# Designing a minibinder against the probable tautomerase XF_1725

The target is XF_1725, a probable tautomerase from Pseudomonadota; the sequence used here may represent just one domain.

Target sequence: MPHIIVKIAEGRSQPLKQELADRLAATMMDVLGLDSSAVSVAVEDVPMQDWMQQVYGPDIETAGERLLKRPGYGQLASPPEE

The site has three parts: a charged loop following the first strand, a helical patch bearing two methionines, and a tyrosine-containing loop near the C-terminus. The binder, 82 residues long, lays its first two helices across them.

Starting binder sequence: PSEEEAEEGVQAMEEMMMFNDNVVAALKRKGEEKKVKQVEALFQSSGKKIRSIMKENGGVTRAEVLAHFRDFKAKVAKVLAQ

Here is the predicted structure of the unmutated complex.
């Protein structure tokens, strides 16, 4: 019974978020060999100014080995020179 | 704004977030914690203004975001010059 919570920067359209959810659900069904009734996707908007405090810190920086795809920004990326 | 204009607005907000994160990371490496807090406060204030426009207008354009981003960069430059 897999479930995806997508946290996404606020300001994208509802049709775009629905398309994203549909594709993520299809990917879970394909990779895990599950039917549509077994999977679910929720999409949560996060204000951009709150992203680092509400998402990056608590969900990404703390994931450790659970983080299977790394971001190219923030503390887990190589900082650019000033 | 159209759906395409709103997407470009979100991408501009992501550019602003990455700029802020790069500045904050550099200041942290230098041990400039007071300036970190000042820059973070400026980012929160600017983000709230952009979010207010986005909520009022059903989205925000790249041009609107870039106007606020330029103001934010100018304020950050004053902090860095202290």
């Amino acid at each position: 019974m897999p479930h995806i919570i997508v946290k996404i920067a606020e300001g994208r359209s509802q049709p775009l978020k629905q398309e994203l959810a549909d594709r993520l659900a299809a990917t879970m069904m394909d990779v895990l060999g599950l039917d549509s009734s077994a999977v679910s996707v929720a999409v949560e908007d996060v204000p951009m100014q709150d992203w680092m405090q509400q998402v990056y810190g608590p969900d990404i920086e703390t994931a450790g080995e659970r983080l299977l795809k790394r971001p190219g920004y923030g503390q887990l990326a190589s900082p650019p020179e000033e | 704004p159209s759906e395409e204009e709103a997407e470009e607005g979100v991408q501009a907000m992501e550019e602003m977030m990455m700029f802020n994160d790069n500045v904050v990371a550099a200041l942290k490496r230098k041990g400039e914690e007071k300036k970190v807090k000042q820059v973070e406060a400026l980012f929160q204030s600017s983000g709230k203004k952009i979010r207010s426009i986005m909520k009022e207008n059903g989205g925000v354009t790249r041009a609107e975001v870039l106007a606020h981003f330029r103001d934010f960069k100018a304020k950050v430059a004053k902090v860095l010059a202290q």

All structures and outcomes here are model predictions, with no experimental test behind them. Each candidate is made from the template, the best design so far, and compared with it. Target residues are always labelled as such; all others belong to the binder.

## Helix 1 beside target M52 and Y73

The first candidate carries N20H, at a helix 1 position where the asparagine has no persistent contact with the target. Predicted binding is improved, and H20 enters the template. The histidine lies against target M52, while M17 shifts from that methionine to target A9, M16 reaches target M48 and D21 meets target Y73. The benefit may come as much from this resettling of the helix as from the ring itself.

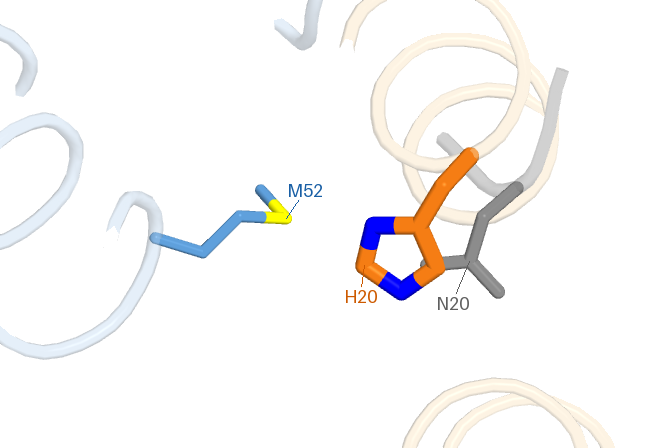
N20H beside target M52, with the old side chain in gray, the new one in orange and target residues in blue. These views use one predicted model apiece and draw its polar contacts as dashes; the description keeps to bonds found in a majority of the models.

D21A/N22Q changes the next two residues. D21 rests on target M52 and Y73, while N22 touches target Y73 and hydrogen-bonds to the backbone of target G74. The pair is computed to be favorable, and both edits are carried forward. A21 keeps the aspartate's packing partners, whereas Q22 disengages. Removing a carboxylate from a hydrophobic surface plausibly outweighs the lost hydrogen bond, although this candidate cannot separate the edits.

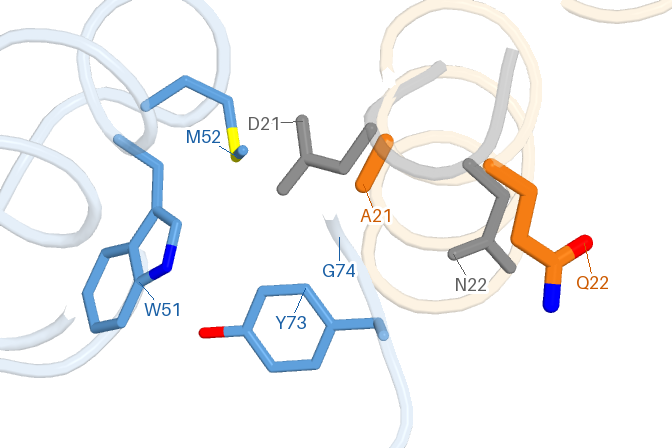
D21A/N22Q with target W51, M52, Y73 and G74.

## The charged loop and the methionine patch

E7D/K48E shortens a helix 1 glutamate that forms a salt bridge with target R12, and reverses the charge of a helix 2 lysine lying against target Q49. Predicted binding is essentially unchanged, so the template stays. D7 only grazes target R12 and L16, and E14 also loses its bridge to that arginine, while E48 hydrogen-bonds to target Q49. Either these changes offset one another or the bridges contribute little.

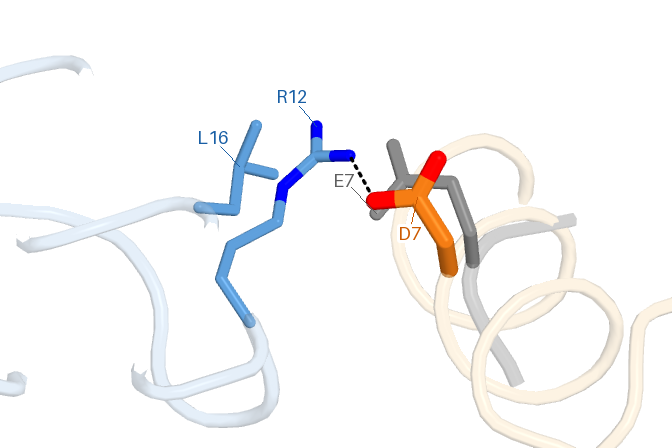
E7D near target R12 and L16.

H20F replaces the histidine, which in the current template only brushes target M52. This edit is computed to be unfavorable and is dropped. Phenylalanine does pack against target M52, but M16 loses target M48, M17 loses target A9 and A21 loses target Y73. The larger, nonpolar ring seems to gain its own contact at the expense of the helix's overall fit.

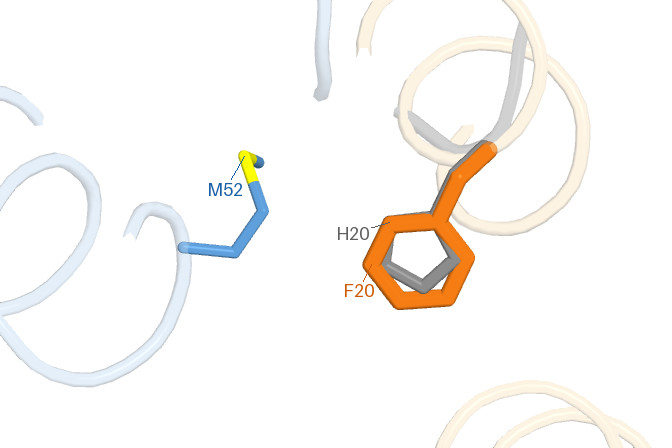
H20F next to target M52.

M13Y puts an aromatic ring where a helix 1 methionine lies against target M48. Predicted binding is sharply reduced, and M13 stays. Tyrosine still touches target M48 and adds a hydrogen bond to target Q49. E14 and M17 find new partners, but M16, M17 and A21 lose the same contacts as with H20F. A rigid ring probably cannot settle into the space that suits a flexible methionine.

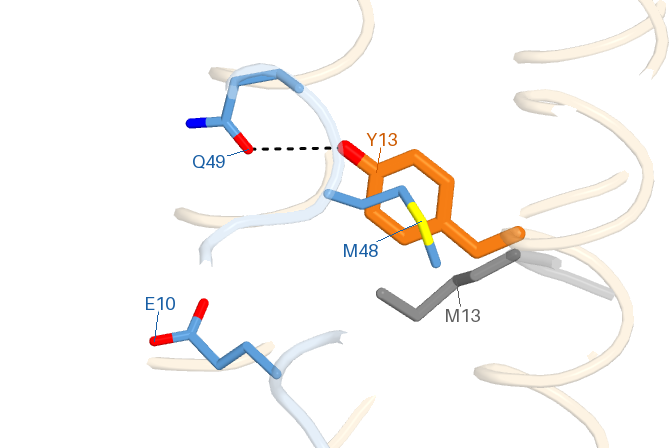
M13Y among target E10, M48 and Q49.

V10E/R29L alters widely separated parts of helix 1. V10 sits against target G11 and R12, and R29 hydrogen-bonds to the backbone of target G74 and Q75. The combination is computed to be strongly unfavorable and is set aside. The glutamate keeps the valine's contacts, L29 has no lasting partner, and the bridge from E14 to target R12 disappears. Pressing a charge against the loop near target E10 could be costly, as could losing the arginine's hydrogen bonds.

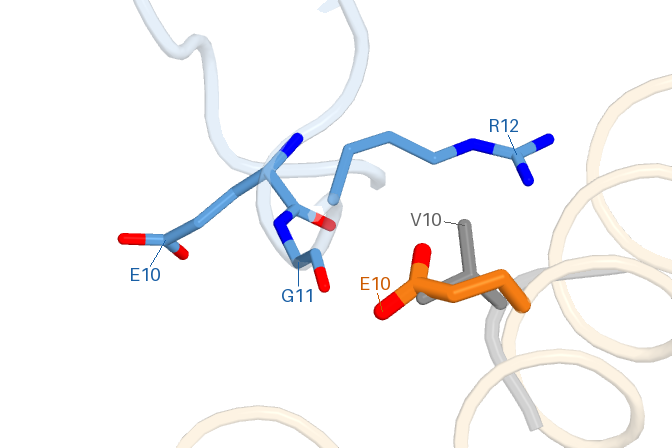
The binder's V10E edit with target E10, G11 and R12.

With M13E, the methionine touching target M48 becomes an acid of similar length. The result is a large reduction in predicted binding, and the template is kept. E13 still meets target M48, but M16, M17 and A21 shed contacts as they did with tyrosine. Glutamate likely pays to give up water beside a hydrophobic side chain. Together, the two substitutions suggest that both shape and nonpolar character matter here.

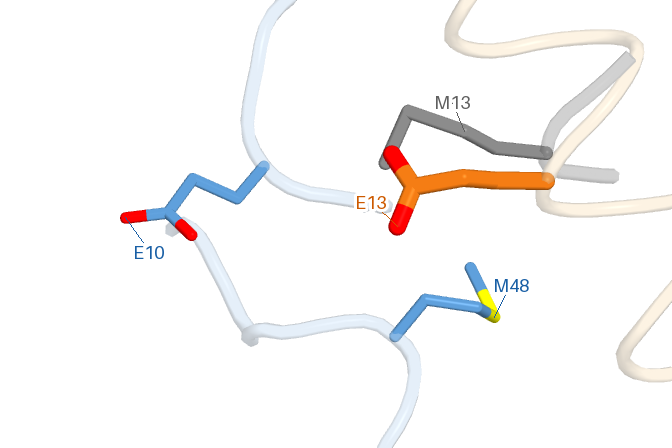
M13E with target E10 and M48.

## Helix 2 and the target's C-terminal loop

Q22N/Q44N shortens two glutamines. Q22 has no regular partner, while Q44, on helix 2, lies against target Q49 and hydrogen-bonds to its backbone and to target D50. Predicted binding is improved, making this the new template. The restored N22 again touches target Y73 and bonds to the backbone of target G74, which R29 releases. N44 retains only a glancing contact with target Q49. Recovering the asparagine's fit against the loop is an attractive explanation, but neither edit is tested alone.

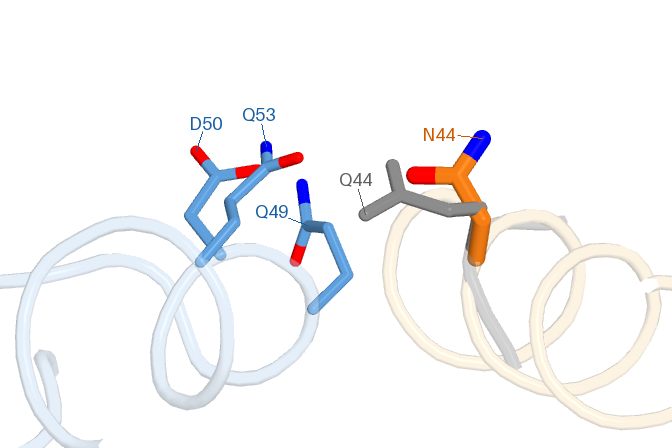
Q44N near target Q49, D50 and Q53.

R29P/R51F removes two arginines. R29 bonds to the backbone of target Q75; R51, on helix 2, lies along target E10 and P47 and forms a salt bridge with the glutamate. Predicted binding is greatly reduced, so both arginines remain. F51 preserves the packing without the charge pair, P29 hardly reaches target Q75, and E3 loses its hydrogen bond to target S13. The missing bridge may be responsible, but proline could also distort helix 1.

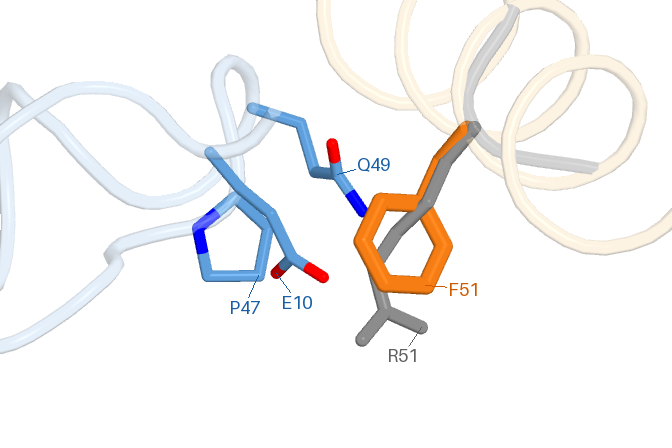
R51F with target E10, P47 and Q49.

## Around target R12 and S13

In E7D/M54I, the glutamate paired with target R12 is shortened, and a helix 2 methionine touching target E10 becomes a branched residue. The pair is computed to be about neutral and is not adopted. D7 keeps the salt bridge here and packs against target R12 and L16, while I54 moves to target G11. E3 trades its bond to target S13 for contact with target P15. These look like exchanges of similar worth.

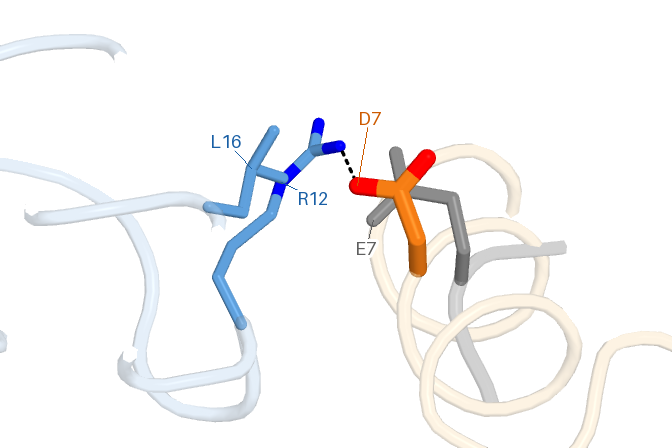
E7D alongside target R12 and L16.

E7D/E14Y changes both glutamates that bridge to target R12. Predicted binding stays about the same, and so the template stands. D7 maintains its bridge, while Y14 lies against target A9 and R12 and hydrogen-bonds to the arginine. The tyrosine's contacts may make up for the charge pair it replaces.

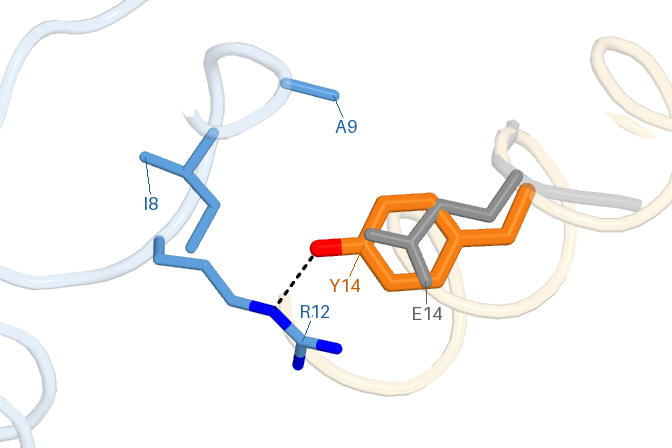
E14Y with target I8, A9 and R12.

E3L/K48S replaces E3, which touches and hydrogen-bonds to target S13 from the start of helix 1, and K48, which leans on target Q49. This candidate is computed to be unfavorable and is discarded. Both new side chains merely skim those partners. Because the E3 hydrogen bond vanishes in E7D/M54I without a net penalty, poorer packing at either position is perhaps the likelier cause.

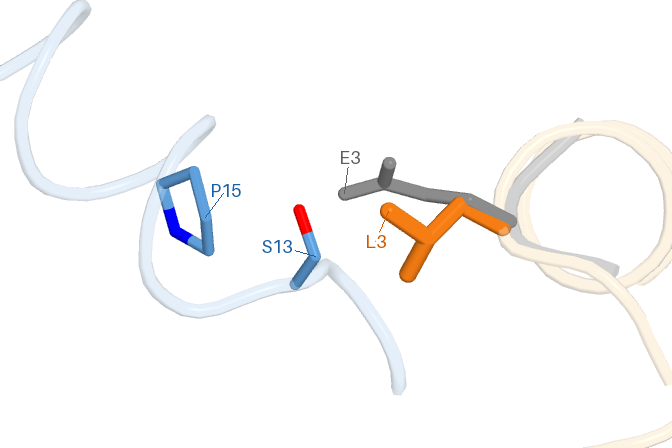
E3L beside target S13 and P15.

E7D now appears alone, shortening the side chain that bridges to target R12. It leaves predicted binding effectively unchanged, and E7 is retained. This time the aspartate hydrogen-bonds to the backbone of target S13 instead. Its contacts vary between candidates with little consequence, suggesting that this edge accepts several arrangements.

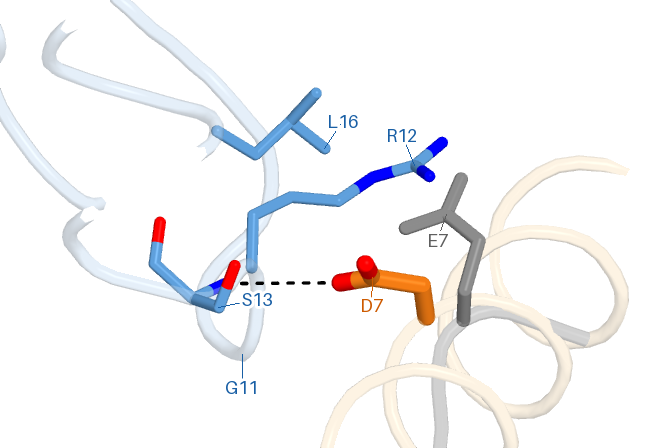
E7D with target G11, R12, S13 and L16.

## The helical patch and its flanking loops

F43S/G47I redistributes bulk along helix 2, where F43 covers target M48 and Q49 and G47 only just contacts them. The exchange is computed to be highly unfavorable and is not kept. S43 falls out of contact, and I47 takes over both partners. On helix 1, M16 loses target M48 and M17 moves from target A9 to target M52. Losing the ring may leave a gap, or isoleucine may wedge the surfaces apart where glycine allows a close approach.

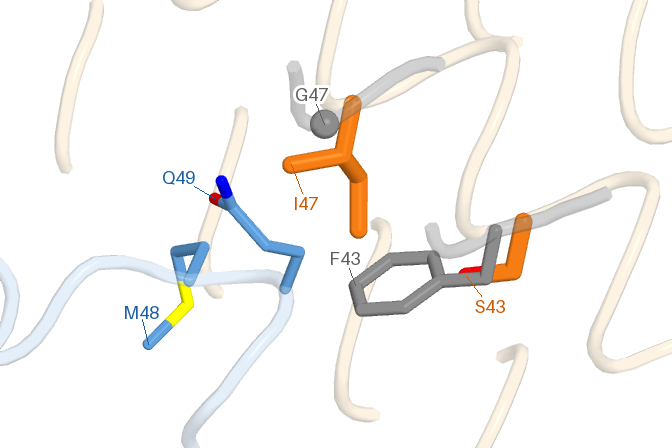
F43S/G47I opposite target M48 and Q49.

V10S/A25Q makes two small nonpolar residues on helix 1 polar. V10 contacts target G11 and R12, and A25 sits against target G74 and Q75. Predicted binding is reduced, leaving the template in place. S10 gains a hydrogen bond to the backbone of target G11, and Q25 gains one to that of target G74. These bonds may not repay the cost of removing water from polar groups. Both candidates that replace V10 fare worse, consistent with a nonpolar preference, though each carries a second edit.

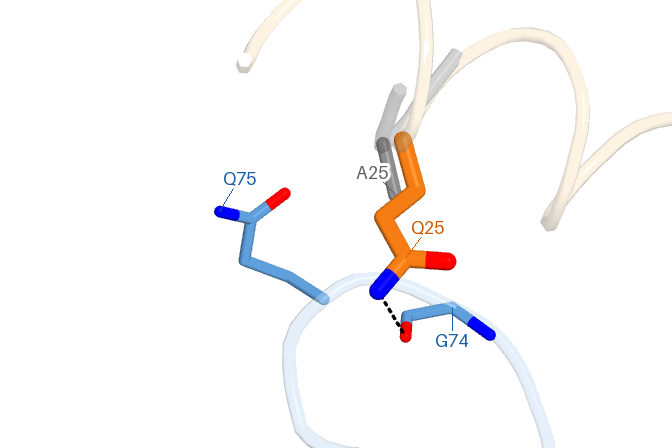
A25Q beside target G74 and Q75.

## Helix 2 beside target E10

M54Y/K55A changes the methionine resting on target E10 and a lysine that lightly touches the same glutamate. Predicted binding is much reduced, and neither edit is carried forward. Y54 lies on target G11, A55 makes no sustained contact, and R51 loses its packing against target E10. Since isoleucine at position 54 also shifts to target G11 without a net cost, the tyrosine's bulk may be disturbing R51. The lost positive charge could contribute too.

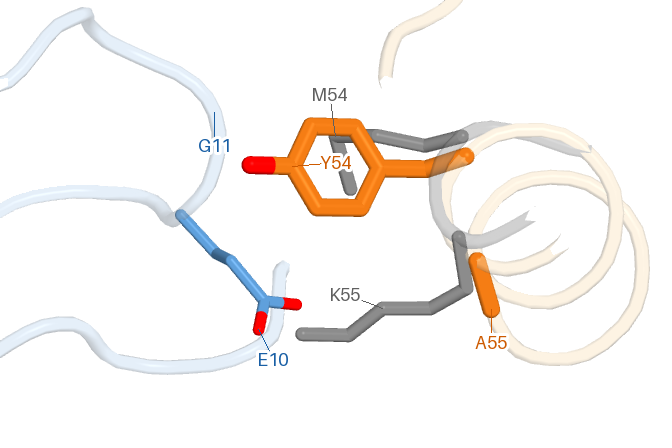
M54Y/K55A with target E10 and G11.

K55Q alone neutralizes the lysine at the fringe of target E10. The edit is computed to be roughly neutral, and the template keeps K55. Glutamine has no stable partner, and the bond from E3 to target S13 is lost as well. The charge therefore seems dispensable, which points toward tyrosine as the problem in M54Y/K55A without proving it.

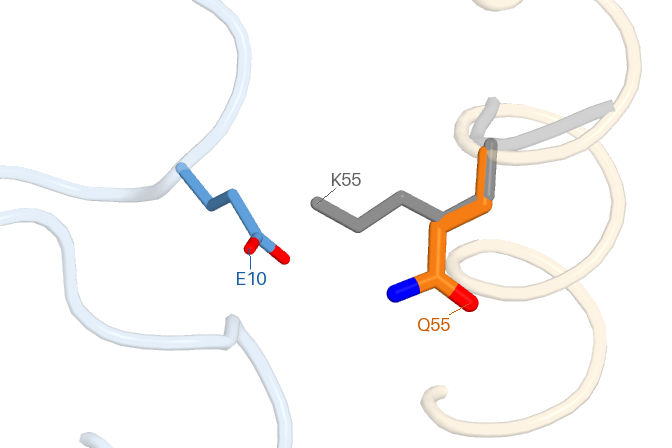
K55Q near target E10.

## The whole interface

The best design is the template established by Q22N/Q44N. It differs from the start by N20H/D21A/Q44N, position 22 having returned to asparagine. Its predicted binding is greatly improved over the start, and its interface is modelled with confidence.

Final binder sequence: PSEEEAEEGVQAMEEMMMFHANVVAALKRKGEEKKVKQVEALFNSSGKKIRSIMKENGGVTRAEVLAHFRDFKAKVAKVLAQ

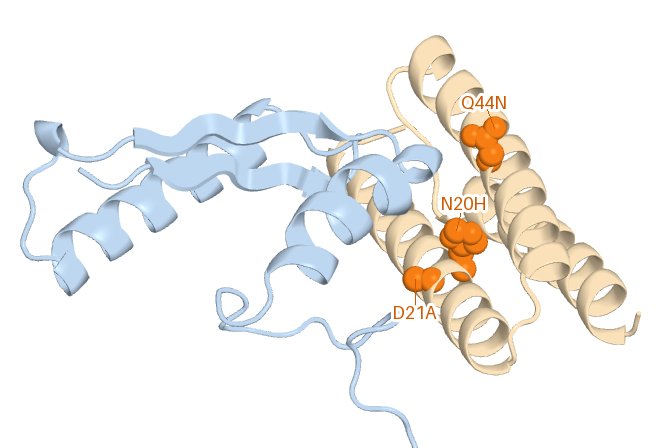
The final complex, with the target in pale blue, the binder in pale orange and the N20H/D21A/Q44N side chains as orange spheres.

The predictions favor a closely fitted nonpolar center around target M48, built from M13, M16, M17, F43 and I50. The clearest preference is at position 13, where methionine does far better than tyrosine or glutamate. Beside target M52 and Y73, they favor histidine over asparagine or phenylalanine at 20 and, on evidence from paired edits, a small uncharged residue at 21 and asparagine at 22.

Around that center, paired edits suggest keeping small nonpolar side chains at 10 and 25, an aromatic ring at 43 with glycine at 47, and a nonaromatic hydrophobic residue at 54. They also support arginine at 29 for the target's loop backbone and at 51 for target E10. Positions 7, 14 and 55 appear more tolerant, though giving up packing at 3 and 48 together is disfavored. The changes to avoid, by these predictions, are charge against the methionine patch, bulk that unseats neighboring residues, and hydrogen bonds gained at the expense of a snug nonpolar fit.